A glutamate lodged beside two arginines on one helix is the most distinctive residue of this site, placing opposite charges side by side. The target is a YfiR family protein from Bacteroidota, possibly a single domain of it, and the binder is a nanobody. All structures here are computed, and every effect on binding is a prediction that no experiment has checked.

Target sequence: MTLKNKYIILLLYLLFANALQAQVSEYNHKAAFIERFTRFIEWPNSIERDTFKLAVIGKTPLKATLSELFIDLKIKGHNVELIYTNNLNDLTKVNLIFISKSEKKRINEILAFTDKYPILTIGDSKGFCDKGVHINMYVDDNYIRYEINQDAIEKSDLKVSSQLLSSAKIIKSND

Starting nanobody: QVQLQESGGGLVQAGGSLRLSCAASGNPFGILAMGWYRQAPGKEREFVAAILVGFDTNYADSVKGRFTISRDNAKNTVYLQMNSLKPEDTAVYYCASLLVRYWGQGTQVTVSS

Backbone model:
């Protein structure tokens, strides 16, 4: 192996490591935002069980970061149970669902189910709030920002704090 | 890579106070969720407190009302103010990055009666 080849391999390694770190940083931020959003939402029923149930549907790097974050952290004073599923029947008792962009083709089916229950819906794919997802995260100028469909949140019997709304882009559902 | 440097441990009388500090540097994703763990001799490491970059806090039940976690984002430093200390708070206290599951070397806190 020549010295030139050693430098090329090192450069490729550094570029790969930098790109991997940027992706991990994005999903770490998104996990932190999900926890933060829960502080500004009130569910209509007192939580009578000992866990807060957070479901993830679809394929996303966010599963790993949520698992690490909620080993020890609580939501609304409750331990967090993470539910990774593609089966809508598993979602009738959950408090929050994250909907991956991989589920874009199923979004109307998912929302037709979740709209029957006081479930906070969060996504990170363009157009999700237009379809009725409650909160959608996106990257703008290297920062995580979010859209809120306020009408959709209120139809699901959730209450949203004015503090959360004041920093959001407000989206109306498409017909 | 996250680098964590704890300081502020020591010997203190029961009922006293200590303030621990943790300076964090390196990888910015490692500072999003910072916290403290502790390990008493012969026991497993246990969660004490966490603070996210947005200043949201989480506490173990055993320290609620006595310990306060805070952060200075400009300095990338996390603090643990420990008040009303008890002998059962005696442990090595570790600063931690919760999202990458990385711990510092620890600082000893000893609470005498």
């Amino acid at each position: 192996m020549t010295l030139k080849n050693k430098y090329i391999i090192l450069l490729l390694y550094l570029l790969f490591a930098n790109a991997l770190q940027a992706q991990v940083s994005e999903y770490n931020h998104k996990a932190a935002f999900i926890e933060r959003f829960t502080r500004f939402i009130e569910w209509p029923n007192s939580i009578e069980r000992d866990t807060f149930k957070l479901a993830v549907i679809g394929k996303t790097p966010l599963k790993a970061t949520l698992s690490e974050l909620f080993i020890d952290l609580k939501i609304k004073g409750h331990n967090v149970e993470l539910i990774y599923t593609n089966n809508l029947n598993d979602l009738t008792k959950v408090n929050l669902i994250f909907i991956s962009k991989s589920e874009k083709k199923r979004i109307n089916e998912i929302l037709a189910f979740t709209d029957k229950y006081p479930i906070l819906t969060i996504g990170d794919s363009k157009g999700f709030c237009d379809k009725g997802v409650h909160i959608n995260m996106y990257v703008d100028d290297n920062y995580i920002r979010y859209e809120i469909n306020q009408d959709a949140i209120e139809k699901s019997d959730l209450k949203v704090s004015s503090q959360l709304l004041s920093s959001a882009k407000i989206i109306k559902s498409n017909d | 890579q996250v680098q964590l440097q704890e300081s502020g441990g020591g010997l203190v009388q029961a009922g006293g106070s200590l303030r621990l500090s943790c300076a964090a540097s390196g990888n910015p994703f490692g500072i999003l969720a910072m916290g403290w763990y502790r390990q008493a001799p012969g026991k497993e490491r246990e969660f004490v407190a966490a603070i996210l970059v947005g200043f949201d806090t989480n506490y173990a039940d055993s320290v609620k009302g006595r310990f306060t976690i805070s952060r200075d984002n400009a300095k990338n430093t996390v603090y643990l103010q420990m008040n009303s200390l008890k002998p059962e708070d005696t442990a090595v206290y570790y600063c931690a990055s919760l999202l990458v599951r990385y711990w510092g070397q620890g600082t000893q806190v000893t609470v005498s009666s």

Numbering runs sequentially along each chain and follows no antibody scheme. Each mutant changes the incumbent, the best nanobody so far.

The first mutant combines Phe29→Ser in CDR1 with Gly54→Asp in CDR2, and it ranks lower than the starting design. One change removes an aromatic ring, and the other adds a negative charge. Neither design settles reliably on the target, so contacts cannot explain the result.

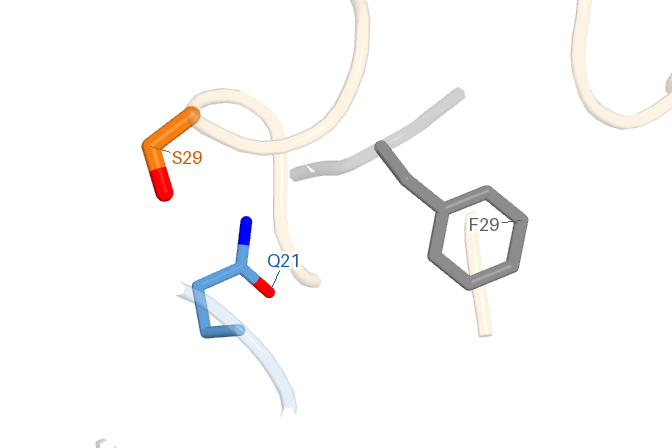
Phe29→Ser near target Gln21, with the old binder laid onto the new pose, the old side chain gray, the new one orange and the target blue. In every panel, a dashed line is a polar contact in that particular model; the text follows the consensus of the predictions, so the two can differ.

Pairing Ala33→Ile in CDR1 with Gly54→Asp also comes out behind in the prediction. Two small residues become larger, but the binding mode remains uncertain and neither change can be singled out.

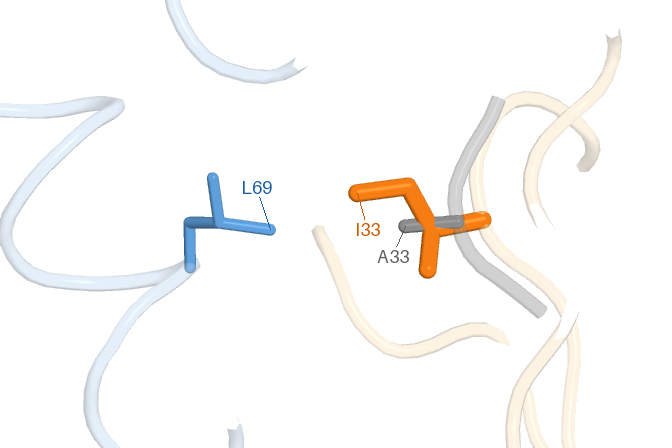
Ala33→Ile with target Leu69.

Gly54→Asp alone ranks lower. The aspartate may therefore have burdened both earlier mutants. Perhaps the loop needs glycine's flexibility or tolerates the charge poorly, though there are no dependable contacts to consult.

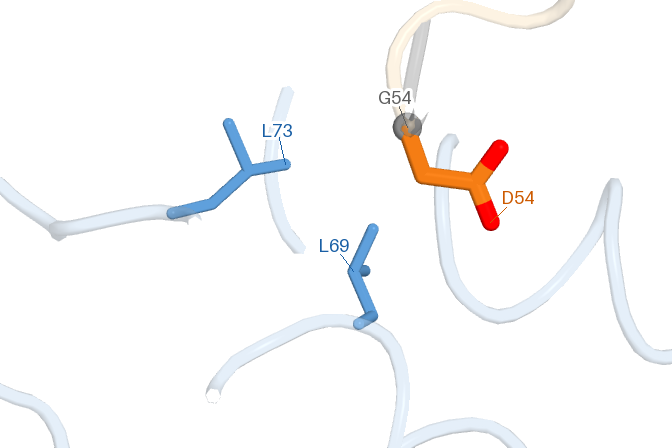
Gly54→Asp with target Leu69 and Leu73, the old binder overlaid on the new pose.

With Asn27→Arg in CDR1 and Leu98→Tyr in CDR3, the nanobody falls behind the incumbent. A long cationic side chain and a polar aromatic ring together leave its placement unresolved.

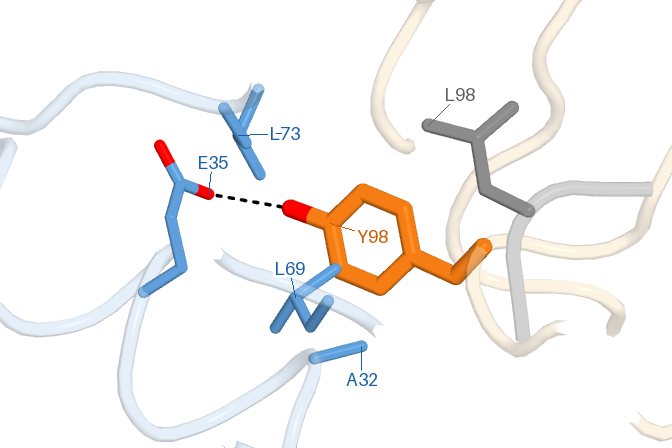
Leu98→Tyr with target Ala32, Glu35, Leu69 and Leu73.

Leu32→Ile in CDR1 plus Arg101→His in CDR3 ranks lower too. The first moves a branch closer to the backbone, and the second gives up reach and most of a positive charge. The model is too uncertain to show which matters.

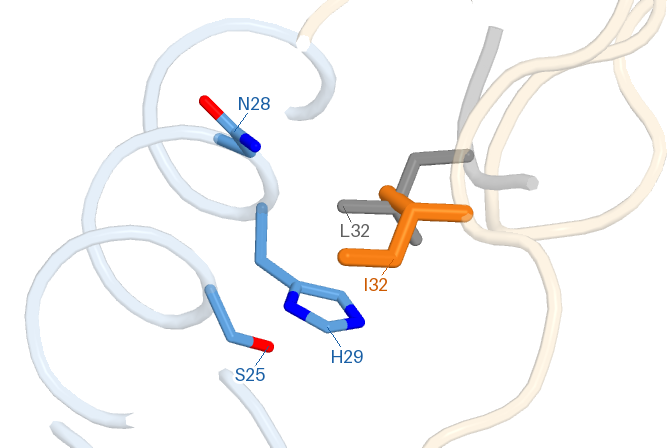
Leu32→Ile with target Ser25, Asn28 and His29.

Leu52→Arg in CDR2 comes out behind. This suggests that the position prefers a hydrophobic side chain to a long charged one, although no trustworthy interface supports the inference.

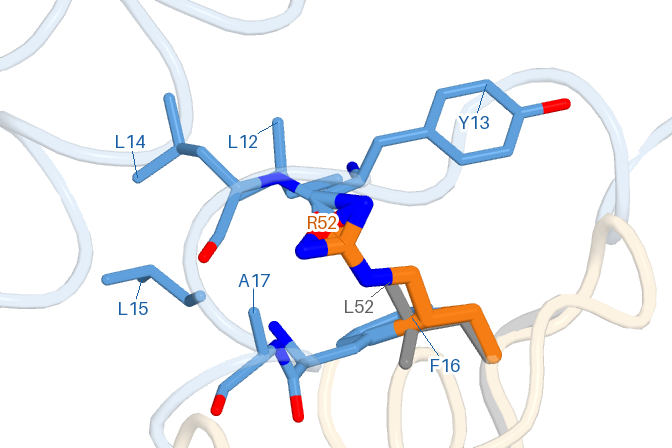
Leu52→Arg with target Leu12 through Ala17, the old binder superimposed on the new pose.

Arg101→Phe ranks lower, again without a clear binding mode. Both mutants that replace this arginine have lost ground, hinting that its charge or length is useful. The starting design remains the incumbent.

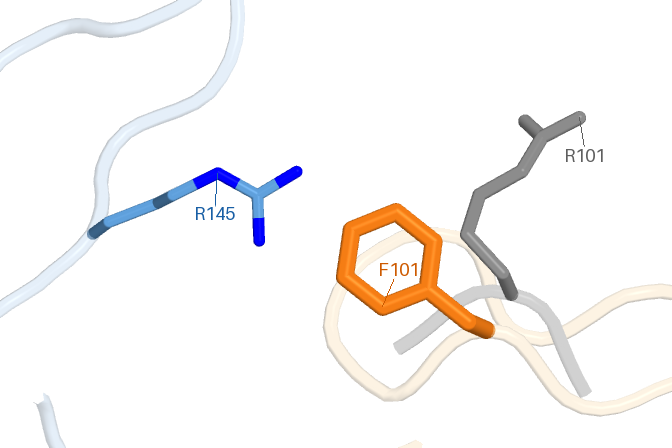
Arg101→Phe with target Arg145, the old binder overlaid on the new pose.

Phe29→Ser returns, now with Leu99→Thr in CDR3, and the mutant ranks higher. The nanobody takes up a defined position, in which its Thr99 rests against target Glu68 and its Ser29 grazes target Ser25. Two hydrophobic side chains have become smaller and polar, which plausibly suits these polar neighbours. Neither change has been tried alone, so the credit belongs to the pair, and both are carried forward.

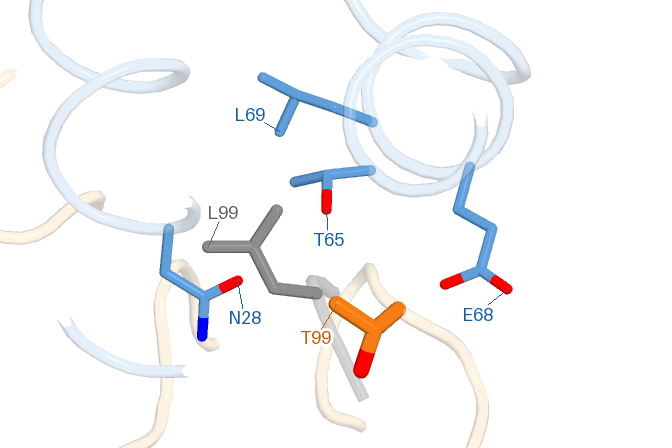
Leu99→Thr with target Asn28, Thr65, Glu68 and Leu69.

On this new incumbent, Ala33→Ile ranks far lower. The alanine only brushes target Leu69, which might suggest room to grow, yet with isoleucine the nanobody loses its defined placement. A light contact need not mean that a branched side chain can be added without cost.

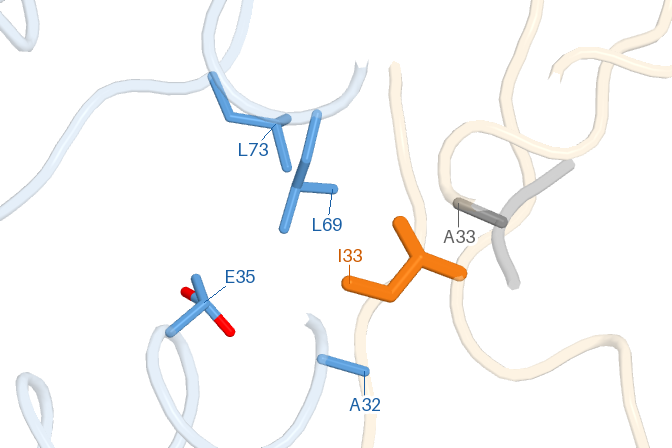
Ala33→Ile with target Ala32, Glu35, Leu69 and Leu73.

Leu52→Phe comes out far behind in the prediction. The leucine lies against target Ala32 and Glu35, whereas the mutant has no reliable fit. Since arginine also fared worse here, the position appears to need a particular size and shape as well as hydrophobicity.

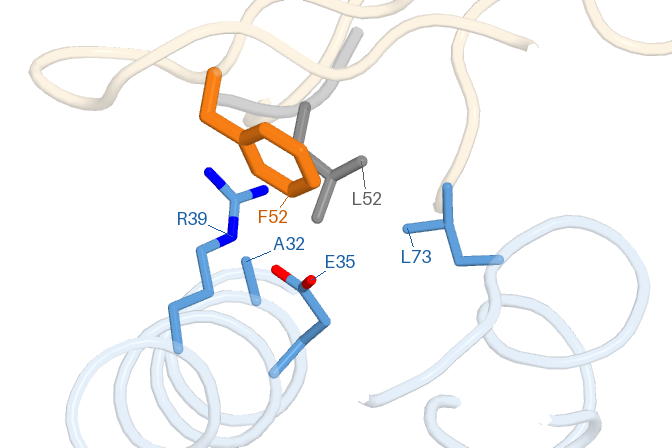
Leu52→Phe with target Ala32, Glu35, Arg39 and Leu73.

Together, Asn27→Leu and Leu98→His rank far below the incumbent. Binder Asn27 hydrogen-bonds to target Gln21, which a leucine side chain cannot do, and binder Leu98 meets target Leu73, a hydrophobic partner less suited to histidine. Either loss could explain why the binding mode becomes uncertain.

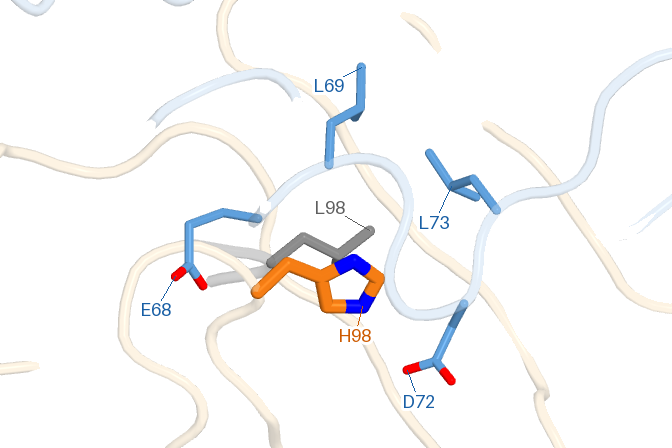
Leu98→His with target Glu68, Leu69, Asp72 and Leu73.

Leu32→Pro comes out far ahead. The leucine touches target Asn28, Ala32 and Leu69, while the compact proline sits against target Asn28 and His29. Other contacts shift as well. Binder Ser29 gains a hydrogen bond to target Ser25, binder Leu52 reaches target Leu73, and binder Val53 trades target His29 for Ala32. The backbone hydrogen bond from binder Gly30 to target Asn28 is lost.

Proline restricts the backbone, so it may hold CDR1 in a shape that lets the neighbouring loop seat better. One change can thus act well beyond its own side chain. Pro32 joins the incumbent.

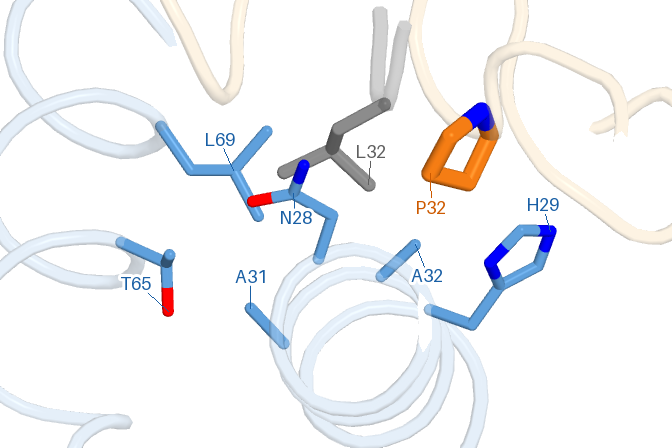
Leu32→Pro with target Asn28, His29, Ala32 and Leu69.

The mutant carrying Ala33→Ile and Thr99→Ser ranks far lower. Binder Ile33 now presses on target Ala32 and Leu69, while binder Ser99 keeps threonine's contact with target Asn28 but loses the one with Leu69. Elsewhere, binder Gly30 and Val53 gain backbone hydrogen bonds to target Asn28 and Arg36 respectively, and binder Arg101 leans on target Glu68.

However, two contacts that arrived with proline disappear: binder Ser29's bond to target Ser25 and binder Leu52's packing against target Leu73. Added contacts are no guarantee of a better design. Isoleucine is the likelier culprit, given its earlier result alone, but serine may contribute.

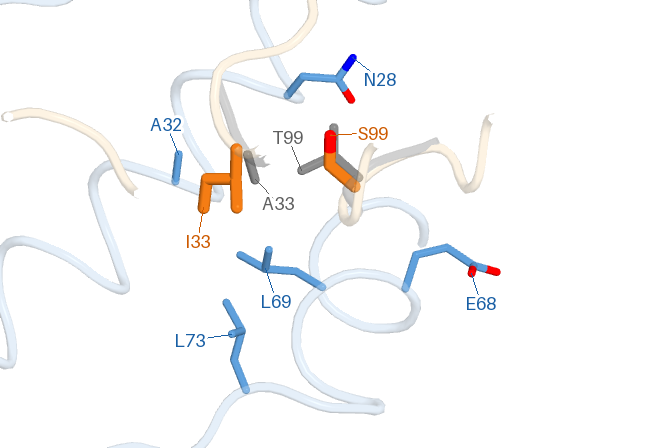
Ala33→Ile and Thr99→Ser with target Asn28, Ala32, Glu68, Leu69 and Leu73.

Leu52→Phe with Asp56→Gly, both in CDR2, falls far behind. In the incumbent, Leu52 fits against target Ala32, Glu35 and Leu73, and binder Asp56 forms salt bridges with target Arg36 and Arg39. The mutant cannot be placed with confidence. Phenylalanine was already costly by itself, so the price of losing the aspartate cannot be separated out.

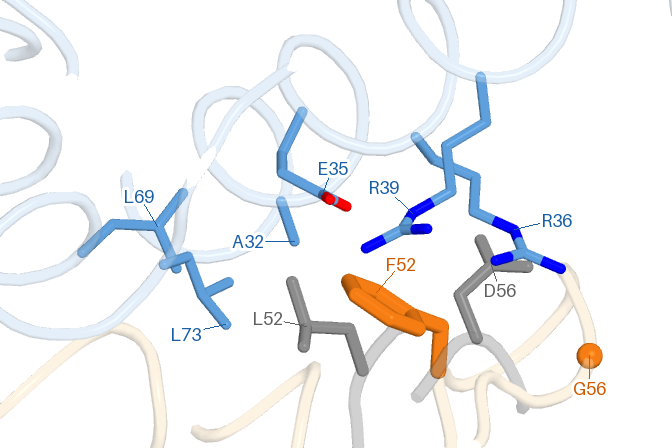
Leu52→Phe and Asp56→Gly with target Ala32, Glu35, Arg36, Arg39 and Leu73.

Asp56→Leu, made alone, ranks far lower. The aspartate lies close to the like charge of target Glu35, and leucine removes that repulsion while still touching target Arg36 and Arg39. But the salt bridges go, as does binder Val53's contact with target Arg36. Attraction to the arginines seems to outweigh repulsion from the glutamate, so an awkward charge pair should be judged together with its surroundings.

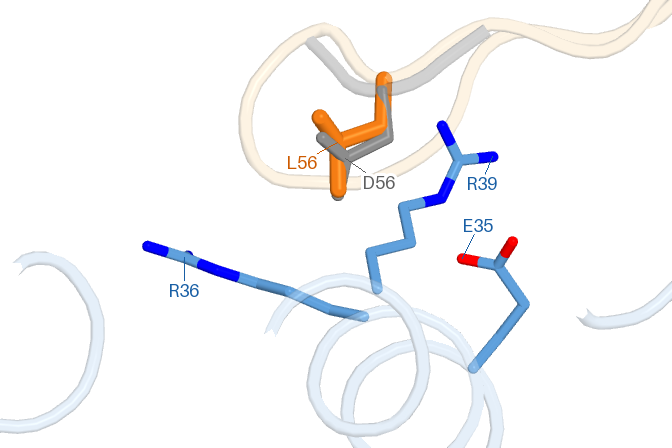
Asp56→Leu with target Glu35, Arg36 and Arg39.

Ser29→Asn comes out about level with the incumbent. Serine's hydrogen bond to target Ser25 gives way to simple packing against the same residue, which suggests that this bond is not essential. Serine stays.

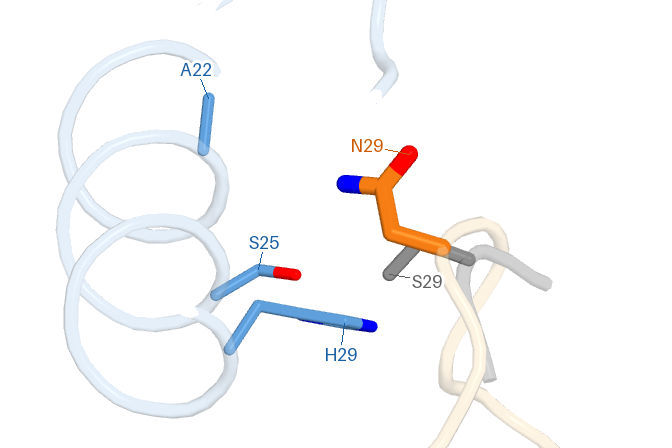
Ser29→Asn with target Ala22, Ser25 and His29.

Asn58→Gln in CDR2 ranks higher. Like asparagine, glutamine lies against target Leu73 and hydrogen-bonds to the backbone of target Lys74, but it adds a hydrogen bond to target Glu35. The extra methylene probably gives the amide enough reach to engage the glutamate without leaving its other partners. The change is kept.

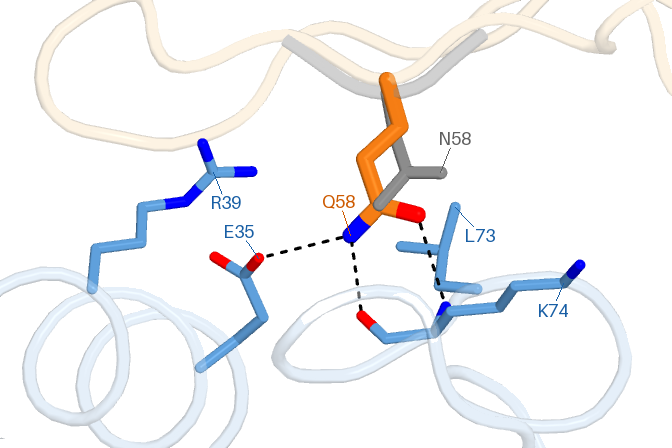
Asn58→Gln with target Glu35, Arg39, Leu73 and Lys74.

The best design overall carries Phe29→Ser, Leu32→Pro, Asn58→Gln and Leu99→Thr. It ranks far above the start, and its interface is predicted with confidence.

Final nanobody: QVQLQESGGGLVQAGGSLRLSCAASGNPSGIPAMGWYRQAPGKEREFVAAILVGFDTQYADSVKGRFTISRDNAKNTVYLQMNSLKPEDTAVYYCASLTVRYWGQGTQVTVSS

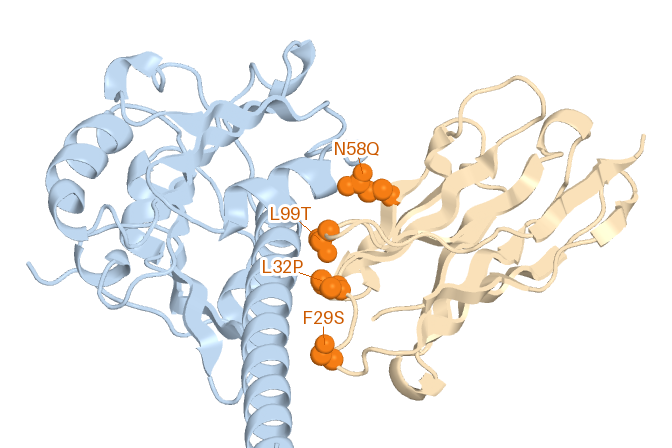
The whole final complex, with the target pale blue, the binder pale orange and the side chains that differ from the start as orange spheres.

The predictions favor a binder that answers both charges on the target's helix through CDR2. Position 56 needs an acidic side chain for target Arg36 and Arg39, supported by a backbone hydrogen bond from binder Thr57 to the latter. Position 58 does best with a neutral amide long enough to reach target Glu35. Beside these polar contacts, aliphatic residues supply the packing: binder Leu52 and Leu98 meet target Leu73, and binder Val53 lies against target Ala32, Phe33 and Arg36.

In CDR1, the models favor proline at 32, against target Asn28 and His29, and accept serine or asparagine at 29, while binder Asn27 bonds to target Gln21. In CDR3, they favor threonine at 99, against target Asn28 and Leu69, and arginine at 101, which forms salt bridges with target Glu68 and Asp72. Framework Tyr37 hydrogen-bonds to that aspartate, and framework Phe47 covers it and target Leu73, though neither framework position was varied.

The changes to avoid, by these predictions, are isoleucine at binder position 33, phenylalanine or arginine at 52, aspartate at 54, and loss of the charge at 56 or 101.